Scientist: The target is a nucleotidyltransferase family protein from an uncultured Shewanella species, possibly just one domain of it.

Its sequence is: MSLFNAAQLGLKENELNMLLHEIERFPVFTQVVLFGSRAKGTYKPGSDIDLAVMGDKVSSRDVSAFNYALNEETCLPYYFDIVHITQVSPAPLCRHIKEHGIVLASRFQN

The starting design, a 69-residue minibinder, is: SSLSAAEIGDILRRLIVAGAEGDPEEARRLLEMFKRSSNEYARGLYFVLKDIPDDKAPAAYQEAWDDFQ

The two are predicted to dock like this:
């Protein structure tokens, strides 16, 4: 059961499904959280899709590969902004994600 | 190359001035420096500040500065 839907995020159903499918290719991300205007419901046509990725084993290569997959390899008509959340991330960003973020994927690391 | 803590602080102080002067072009230019940095903290500041409405920008920049130090 999903806690969100495509219309809420300003996406078509197939576009959300494609995004979720791409996320499945990156099991190193123990969480992927949508934040920003689409999470707050204040987006406009053309608004970026802001994604936070987390995980103890996430490398800069993983983030770059995910960014490339979403922005260059898919036919999704959006620009994706990817941020890696770590222990040194700014407190205001972490609060925004905690308070407004929409968890798209969550899994345990072995 | 990564922005240092001193450089991040300098950019934040400049953002506060840009917000107080109502200069959104300068604010966007300064935020691009955070966006382009390999420093993850600076990139995080970009994400929290990039969509703040102009009339709320001075308070948001001040809050980011207060949290930074």
């Amino acid at each position: 059961m999903s806690l969100f839907n495509a219309a809420q995020l300003g996406l078509k159903e197939n576009e959300l499904n494609m995004l979720l499918h791409e996320i499945e290719r990156f099991p190193v991300f123990t969480q992927v959280v949508l934040f920003g205007s689409r999470a707050k419901g204040t987006y406009k046509p053309g608004s970026d899709i802001d994604l936070a990725v987390m995980g103890d084993k996430v490398s800069s290569r993983d983030v770059s590969a995910f960014n490339y997959a979403l922005n260059e390899e898919t036919c999704l008509p959006y620009y994706f902004d990817i941020v890696h959340i770590t222990q040194v991330s700014p407190a205001p960003l972490c609060r925004h994600i905690k308070e407004h973020g929409i968890v798209l994927a969550s899994r345990f690391q072995n | 190359s990564s922005l240092s803590a001193a450089e991040i602080g300098d950019i934040l102080r400049r953002l506060i001035v840009a917000g107080a002067e109502g200069d959104p072009e300068e604010a966007r230019r300064l935020l691009e420096m955070f966006k382009r940095s390999s420093n993850e903290y600076a990139r995080g500041l970009y994400f929290v500040l990039k969509d703040i409405p102009d009339d709320k920008a001075p308070a948001a920049y001040q809050e980011a500065w207060d949290d930074f130090q």

What is the site like?

Colleague: It spans target strands bearing Asp50, Asp81 and Val83, loops bearing Phe35, Asp48, Ser89 and Pro90, and a helical stretch from Ala91 to Leu93. Every structure and binding effect we discuss is computed, not measured.

Scientist: Which way does A5D, in the binder's first helix, shift affinity?

Colleague: Neither way; predicted affinity is about unchanged. Neither design settles convincingly on the target, so there are no contacts to compare. The start remains the baseline.

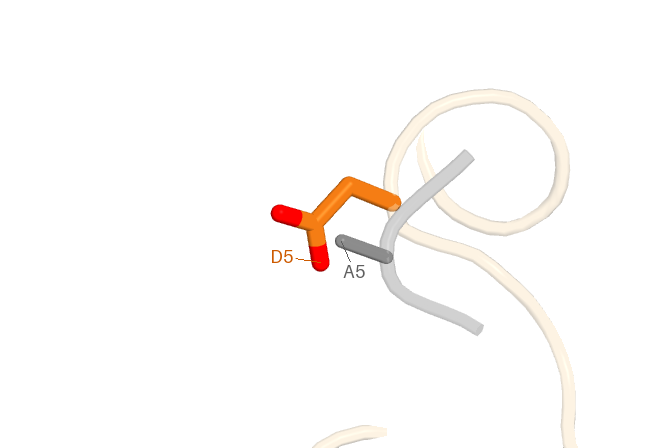
A5D has no target residue near enough to draw; close-ups show old side chains in gray, new ones in orange and target residues in blue. Only one of the repeated predictions is pictured each time, with dashes for its possible hydrogen bonds; the text counts only contacts that most of the models share.

Scientist: What is your verdict on Y41D, in the third helix?

Colleague: Unfavourable; predicted binding goes down. A short carboxylate replaces an aromatic ring, but with neither design reliably placed, contacts cannot explain the drop. Tyr41 stays.

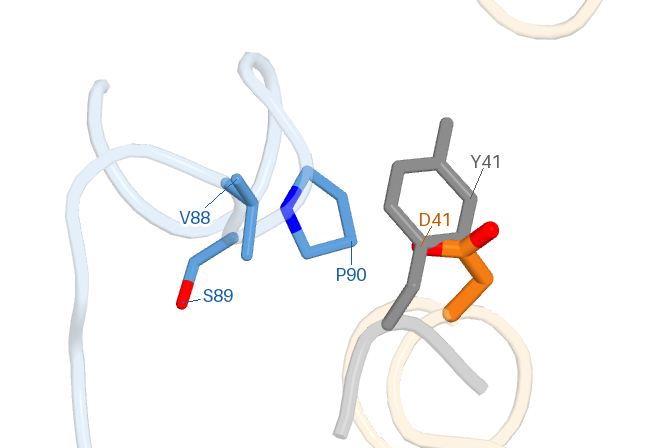
Y41D with target Val88, Ser89 and Pro90.

Scientist: What does E40L, next door, do to target engagement?

Colleague: Probably strengthens it. The binder now has a credible placement, with Leu40 grazing target His84, Thr86 and Val88. Such light contact explains little, though an uncharged side chain may be easier to shelter there than glutamate. This mutant becomes the baseline.

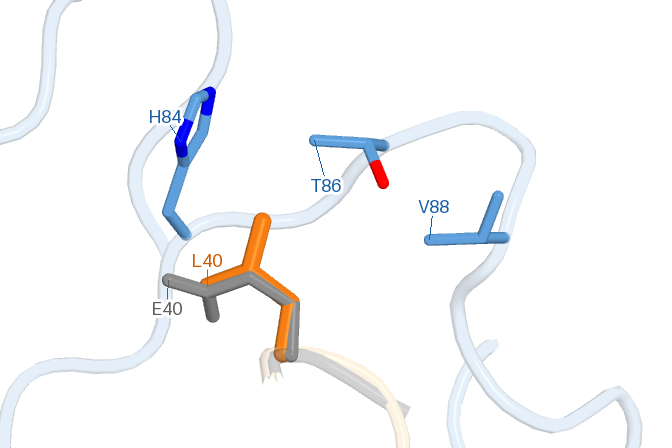
E40L with target His84, Thr86 and Val88.

Scientist: Is the interaction reinforced by F47A in the third helix together with E63I in the fourth?

Colleague: Yes, likely greatly reinforced. Phe47 lies against target Phe35, Asp50, Asp81 and Val83, whereas Ala47 keeps only Phe35. Glu63 forms a salt bridge with target Arg95, whereas Ile63 rests on Pro92. Removing a bulky ring beside two carboxylates may help, as may covering the nonpolar proline, but the credit cannot be divided. Both changes join the baseline.

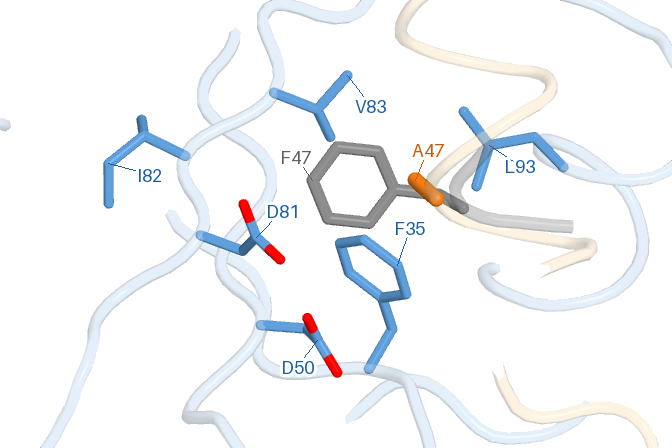
F47A with target Phe35, Asp50, Asp81, Val83 and Leu93.

Scientist: Where does affinity go with G44S and L45F, both in the third helix?

Colleague: Downward; it likely drops steeply. In the baseline, Gly44 brushes target Val83, Pro90 and Leu93, and Leu45 sits against Pro90. The mutant has no dependable placement. Both changes add bulk where the helix approaches the target, so either could cause crowding. Neither is kept.

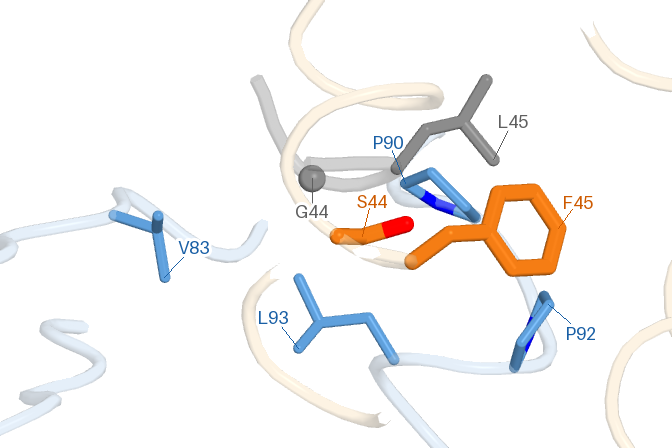
G44S and L45F with target Val83, Pro90, Pro92 and Leu93.

Scientist: How do you judge V48L, further along that helix?

Colleague: Very favourable; predicted binding rises sharply. Both side chains meet target Pro92 and Leu93, but leucine reaches further and generally suits a helix better. The fit also shifts: binder Ala47 gains packing on Val83 and Leu93, binder Asp51 nears the like-charged Asp48, and binder Asp67 stops packing against Ala91. Better seating on the hydrophobic patch plausibly outweighs those costs. This is the new baseline.

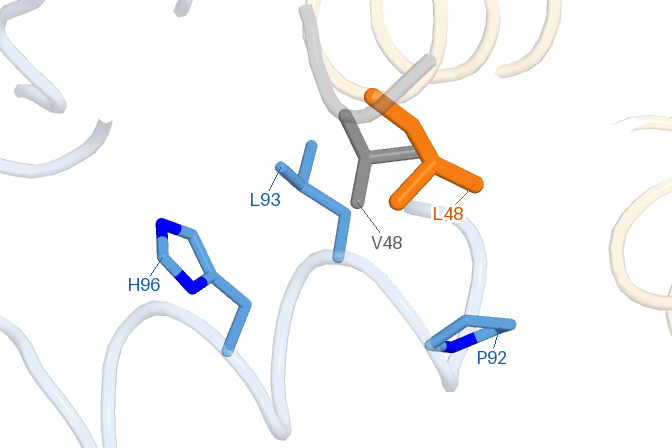
V48L with target Pro92, Leu93 and His96.

Scientist: What follows for engagement from K50Y, also in the third helix?

Colleague: Probably much weaker engagement. Lys50 forms salt bridges with target Asp48, Asp50 and Asp81, and lies against Asp81. Tyr50 instead contacts target Lys40 and Thr42, hydrogen bonding to the threonine. Binder Asp51 also leaves its acidic neighbours, but these gains apparently cannot replace a positive charge among the aspartates. Lys50 stays.

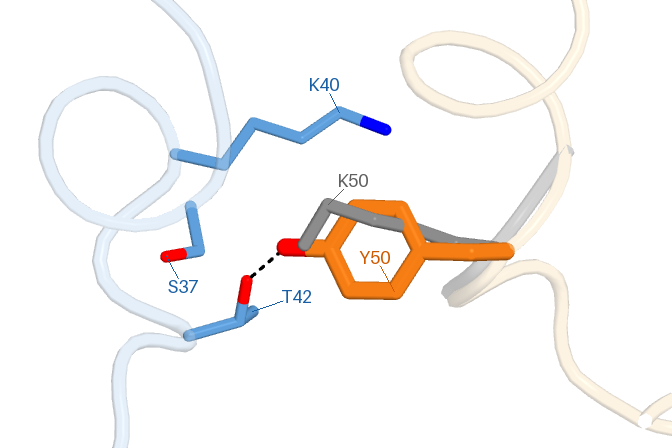
K50Y with target Ser37, Lys40 and Thr42, the old binder laid onto the new pose.

Scientist: Does D51E, in the loop after that helix, reinforce the interaction?

Colleague: No, it is likely left as is. Glu51 adds a hydrogen bond to target Ser37 but, like Asp51, sits near the negative Asp48 and Asp50. The longer side chain presumably leaves that repulsion unresolved. The baseline stands.

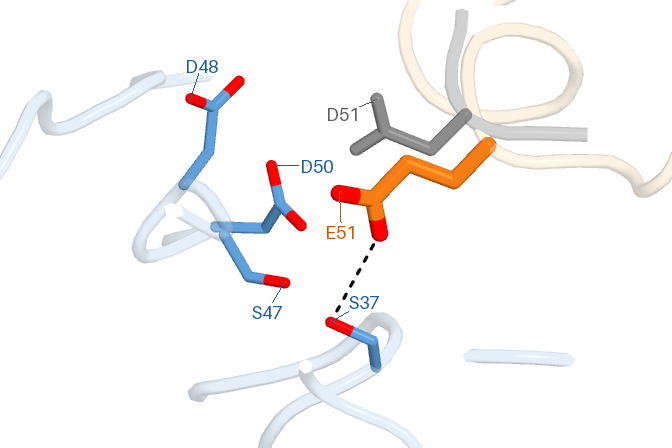
D51E with target Ser37, Ser47, Asp48 and Asp50.

Scientist: In which direction does Y41F, in the third helix, move affinity?

Colleague: Downward; the predicted fall is large. Both rings lie on target Ser89 and Pro90, although binder Asp67 loses its packing on Pro90 in the mutant. Only a hydroxyl is removed, so it may help organise this corner, but the contacts do not account for so large a loss. Tyrosine is retained.

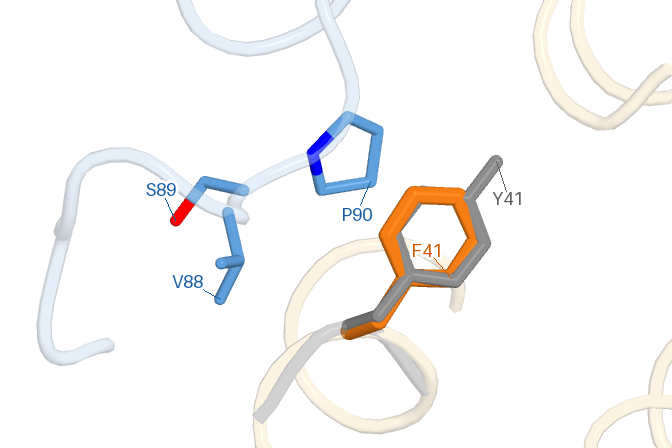
Y41F with target Val88, Ser89 and Pro90.

Scientist: What is the verdict on K35R, in the second helix?

Colleague: Neutral; predicted binding is flat. Lys35 only skims target Tyr79, and Arg35 makes no lasting contact. This position seems peripheral, and the change is not adopted.

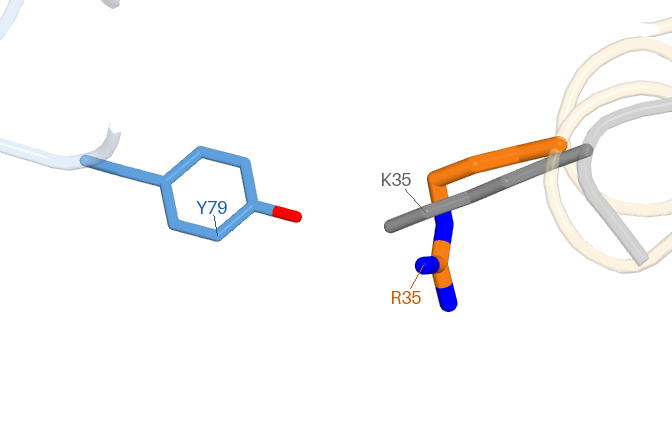
K35R with target Tyr79.

Scientist: What consequence does A47G, in the third helix, have for engagement?

Colleague: Probably far weaker engagement. The methyl group of Ala47 nestles against target Val83 and Leu93, while glycine only grazes those two and Phe35. Deleting it probably leaves a gap and makes the helix more flexible. Alanine stays.

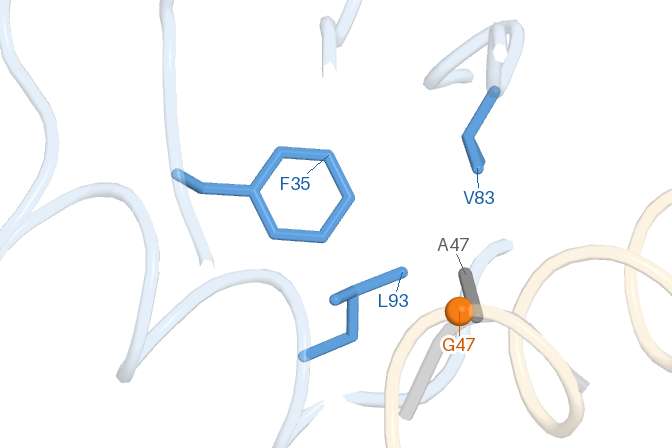
A47G with target Phe35, Val83 and Leu93.

Scientist: Does pairing G44S with D67A, in the fourth helix, strengthen the interaction?

Colleague: No, it is likely severely undermined. Baseline Asp67 lies against target Pro90 and Pro92 and hydrogen bonds to the backbone of Ala91, which an alanine side chain cannot do. Serine also adds bulk where Gly44 skirts Val83, Pro90 and Leu93. No reliable placement survives. Both mutants containing G44S fare badly, but neither isolates it. The baseline holds.

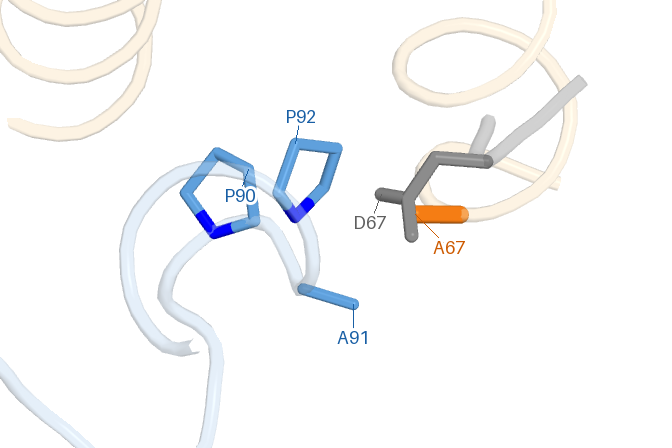
D67A with target Pro90, Ala91 and Pro92.

Scientist: Which way does K50E, in the third helix, push affinity?

Colleague: Downward; it likely plunges. The salt bridges to target Asp48, Asp50 and Asp81 disappear, and the binder sits differently, with Glu50 just brushing Gly36, Ser37 and Lys40. The acidic cluster presumably repels glutamate. As with tyrosine, losing the positive charge appears costly, so lysine remains.

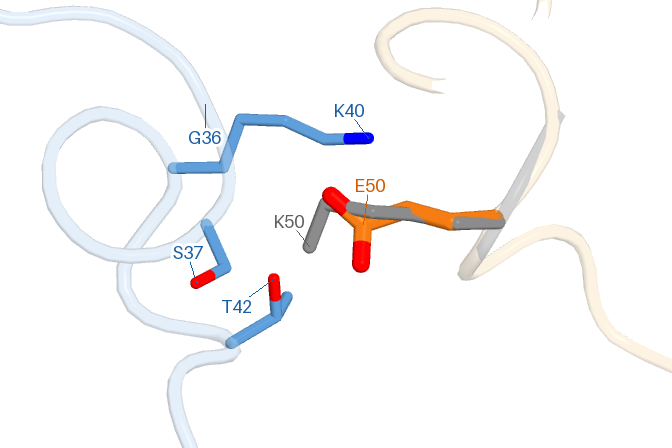
K50E with target Gly36, Ser37, Lys40 and Thr42, the old binder laid onto the new pose.

Scientist: How would you rate L45E, in the same helix?

Colleague: Very unfavourable; predicted binding falls sharply. Leu45 covers target Pro90, and with glutamate the binder has no trustworthy placement. A proline ring offers nothing to compensate for burying a charge, which may be the reason. Leucine is kept.

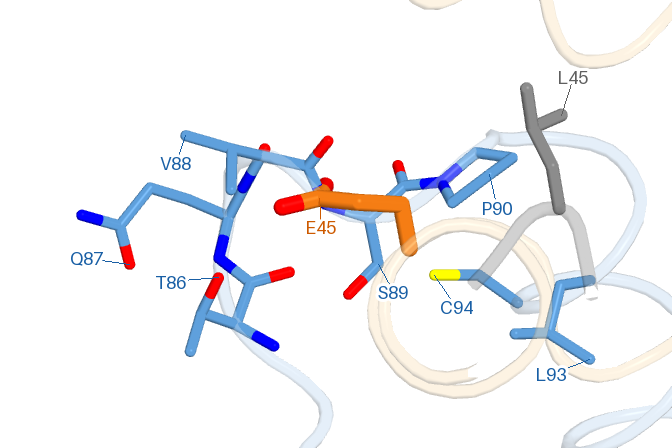
L45E near target Val88, Ser89, Pro90 and Leu93, the mutant laid onto the earlier design's pose.

Scientist: What happens to engagement with I63L, in the fourth helix?

Colleague: Probably no real change. Isoleucine and leucine both rest on target Pro92, which suggests that this contact tolerates either branching pattern. The baseline keeps Ile63.

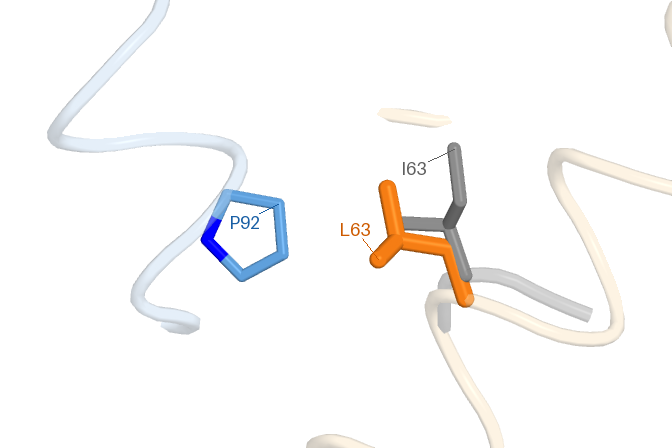
I63L with target Pro92.

Scientist: Is the interaction reinforced by Y41M in the third helix with D67E in the fourth?

Colleague: No, likely heavily undermined. The mutant cannot be placed with confidence. Methionine lacks the ring that Tyr41 lays on target Ser89 and Pro90, and glutamate may be too long to reproduce the hydrogen bond from Asp67 to Ala91. Either could be responsible, and neither is kept.

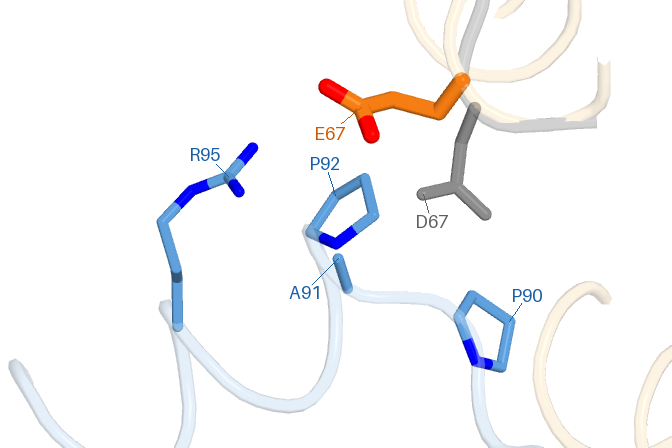
D67E with target Pro90, Ala91, Pro92 and Arg95, the mutant laid onto the earlier design's pose.

Scientist: Which design is best overall?

Colleague: The one carrying E40L, F47A, V48L and E63I. Its interface is confidently modelled, and it is predicted to bind far better than the start.

Its sequence is: SSLSAAEIGDILRRLIVAGAEGDPEEARRLLEMFKRSSNLYARGLYALLKDIPDDKAPAAYQIAWDDFQ

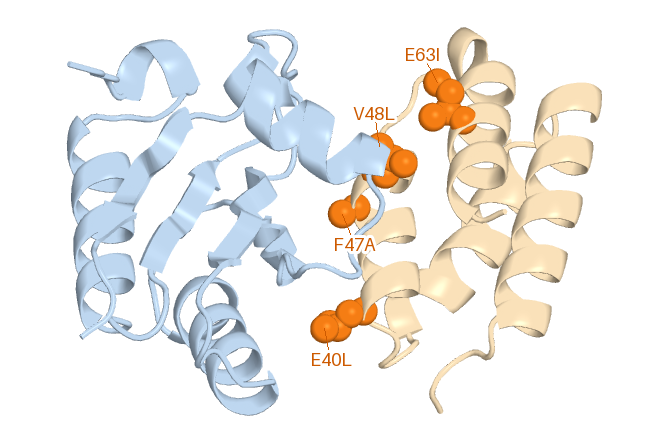
The final complex, with the target pale blue, the binder pale orange and side chains differing from the start as orange spheres.

Scientist: So what does this target want from a binder?

Colleague: The predictions favour close nonpolar packing over target Val83, Pro90, Pro92 and Leu93. On the binder, that means leucine at 45 and 48, a small alanine at 47, and isoleucine or leucine at 63. They also favour Tyr41, hydroxyl included, on target Ser89 and Pro90, and Lys50 facing the three aspartates. Leucine is preferred to glutamate at 40, although it is not among the final design's main contacts.

Gly44 and Asp67, with its bond to the target backbone, are prudent to keep, though neither is changed alone. The predictions argue against losing the positive charge at 50, placing an acid at 45, shrinking 47 to glycine, or replacing Tyr41, even with phenylalanine.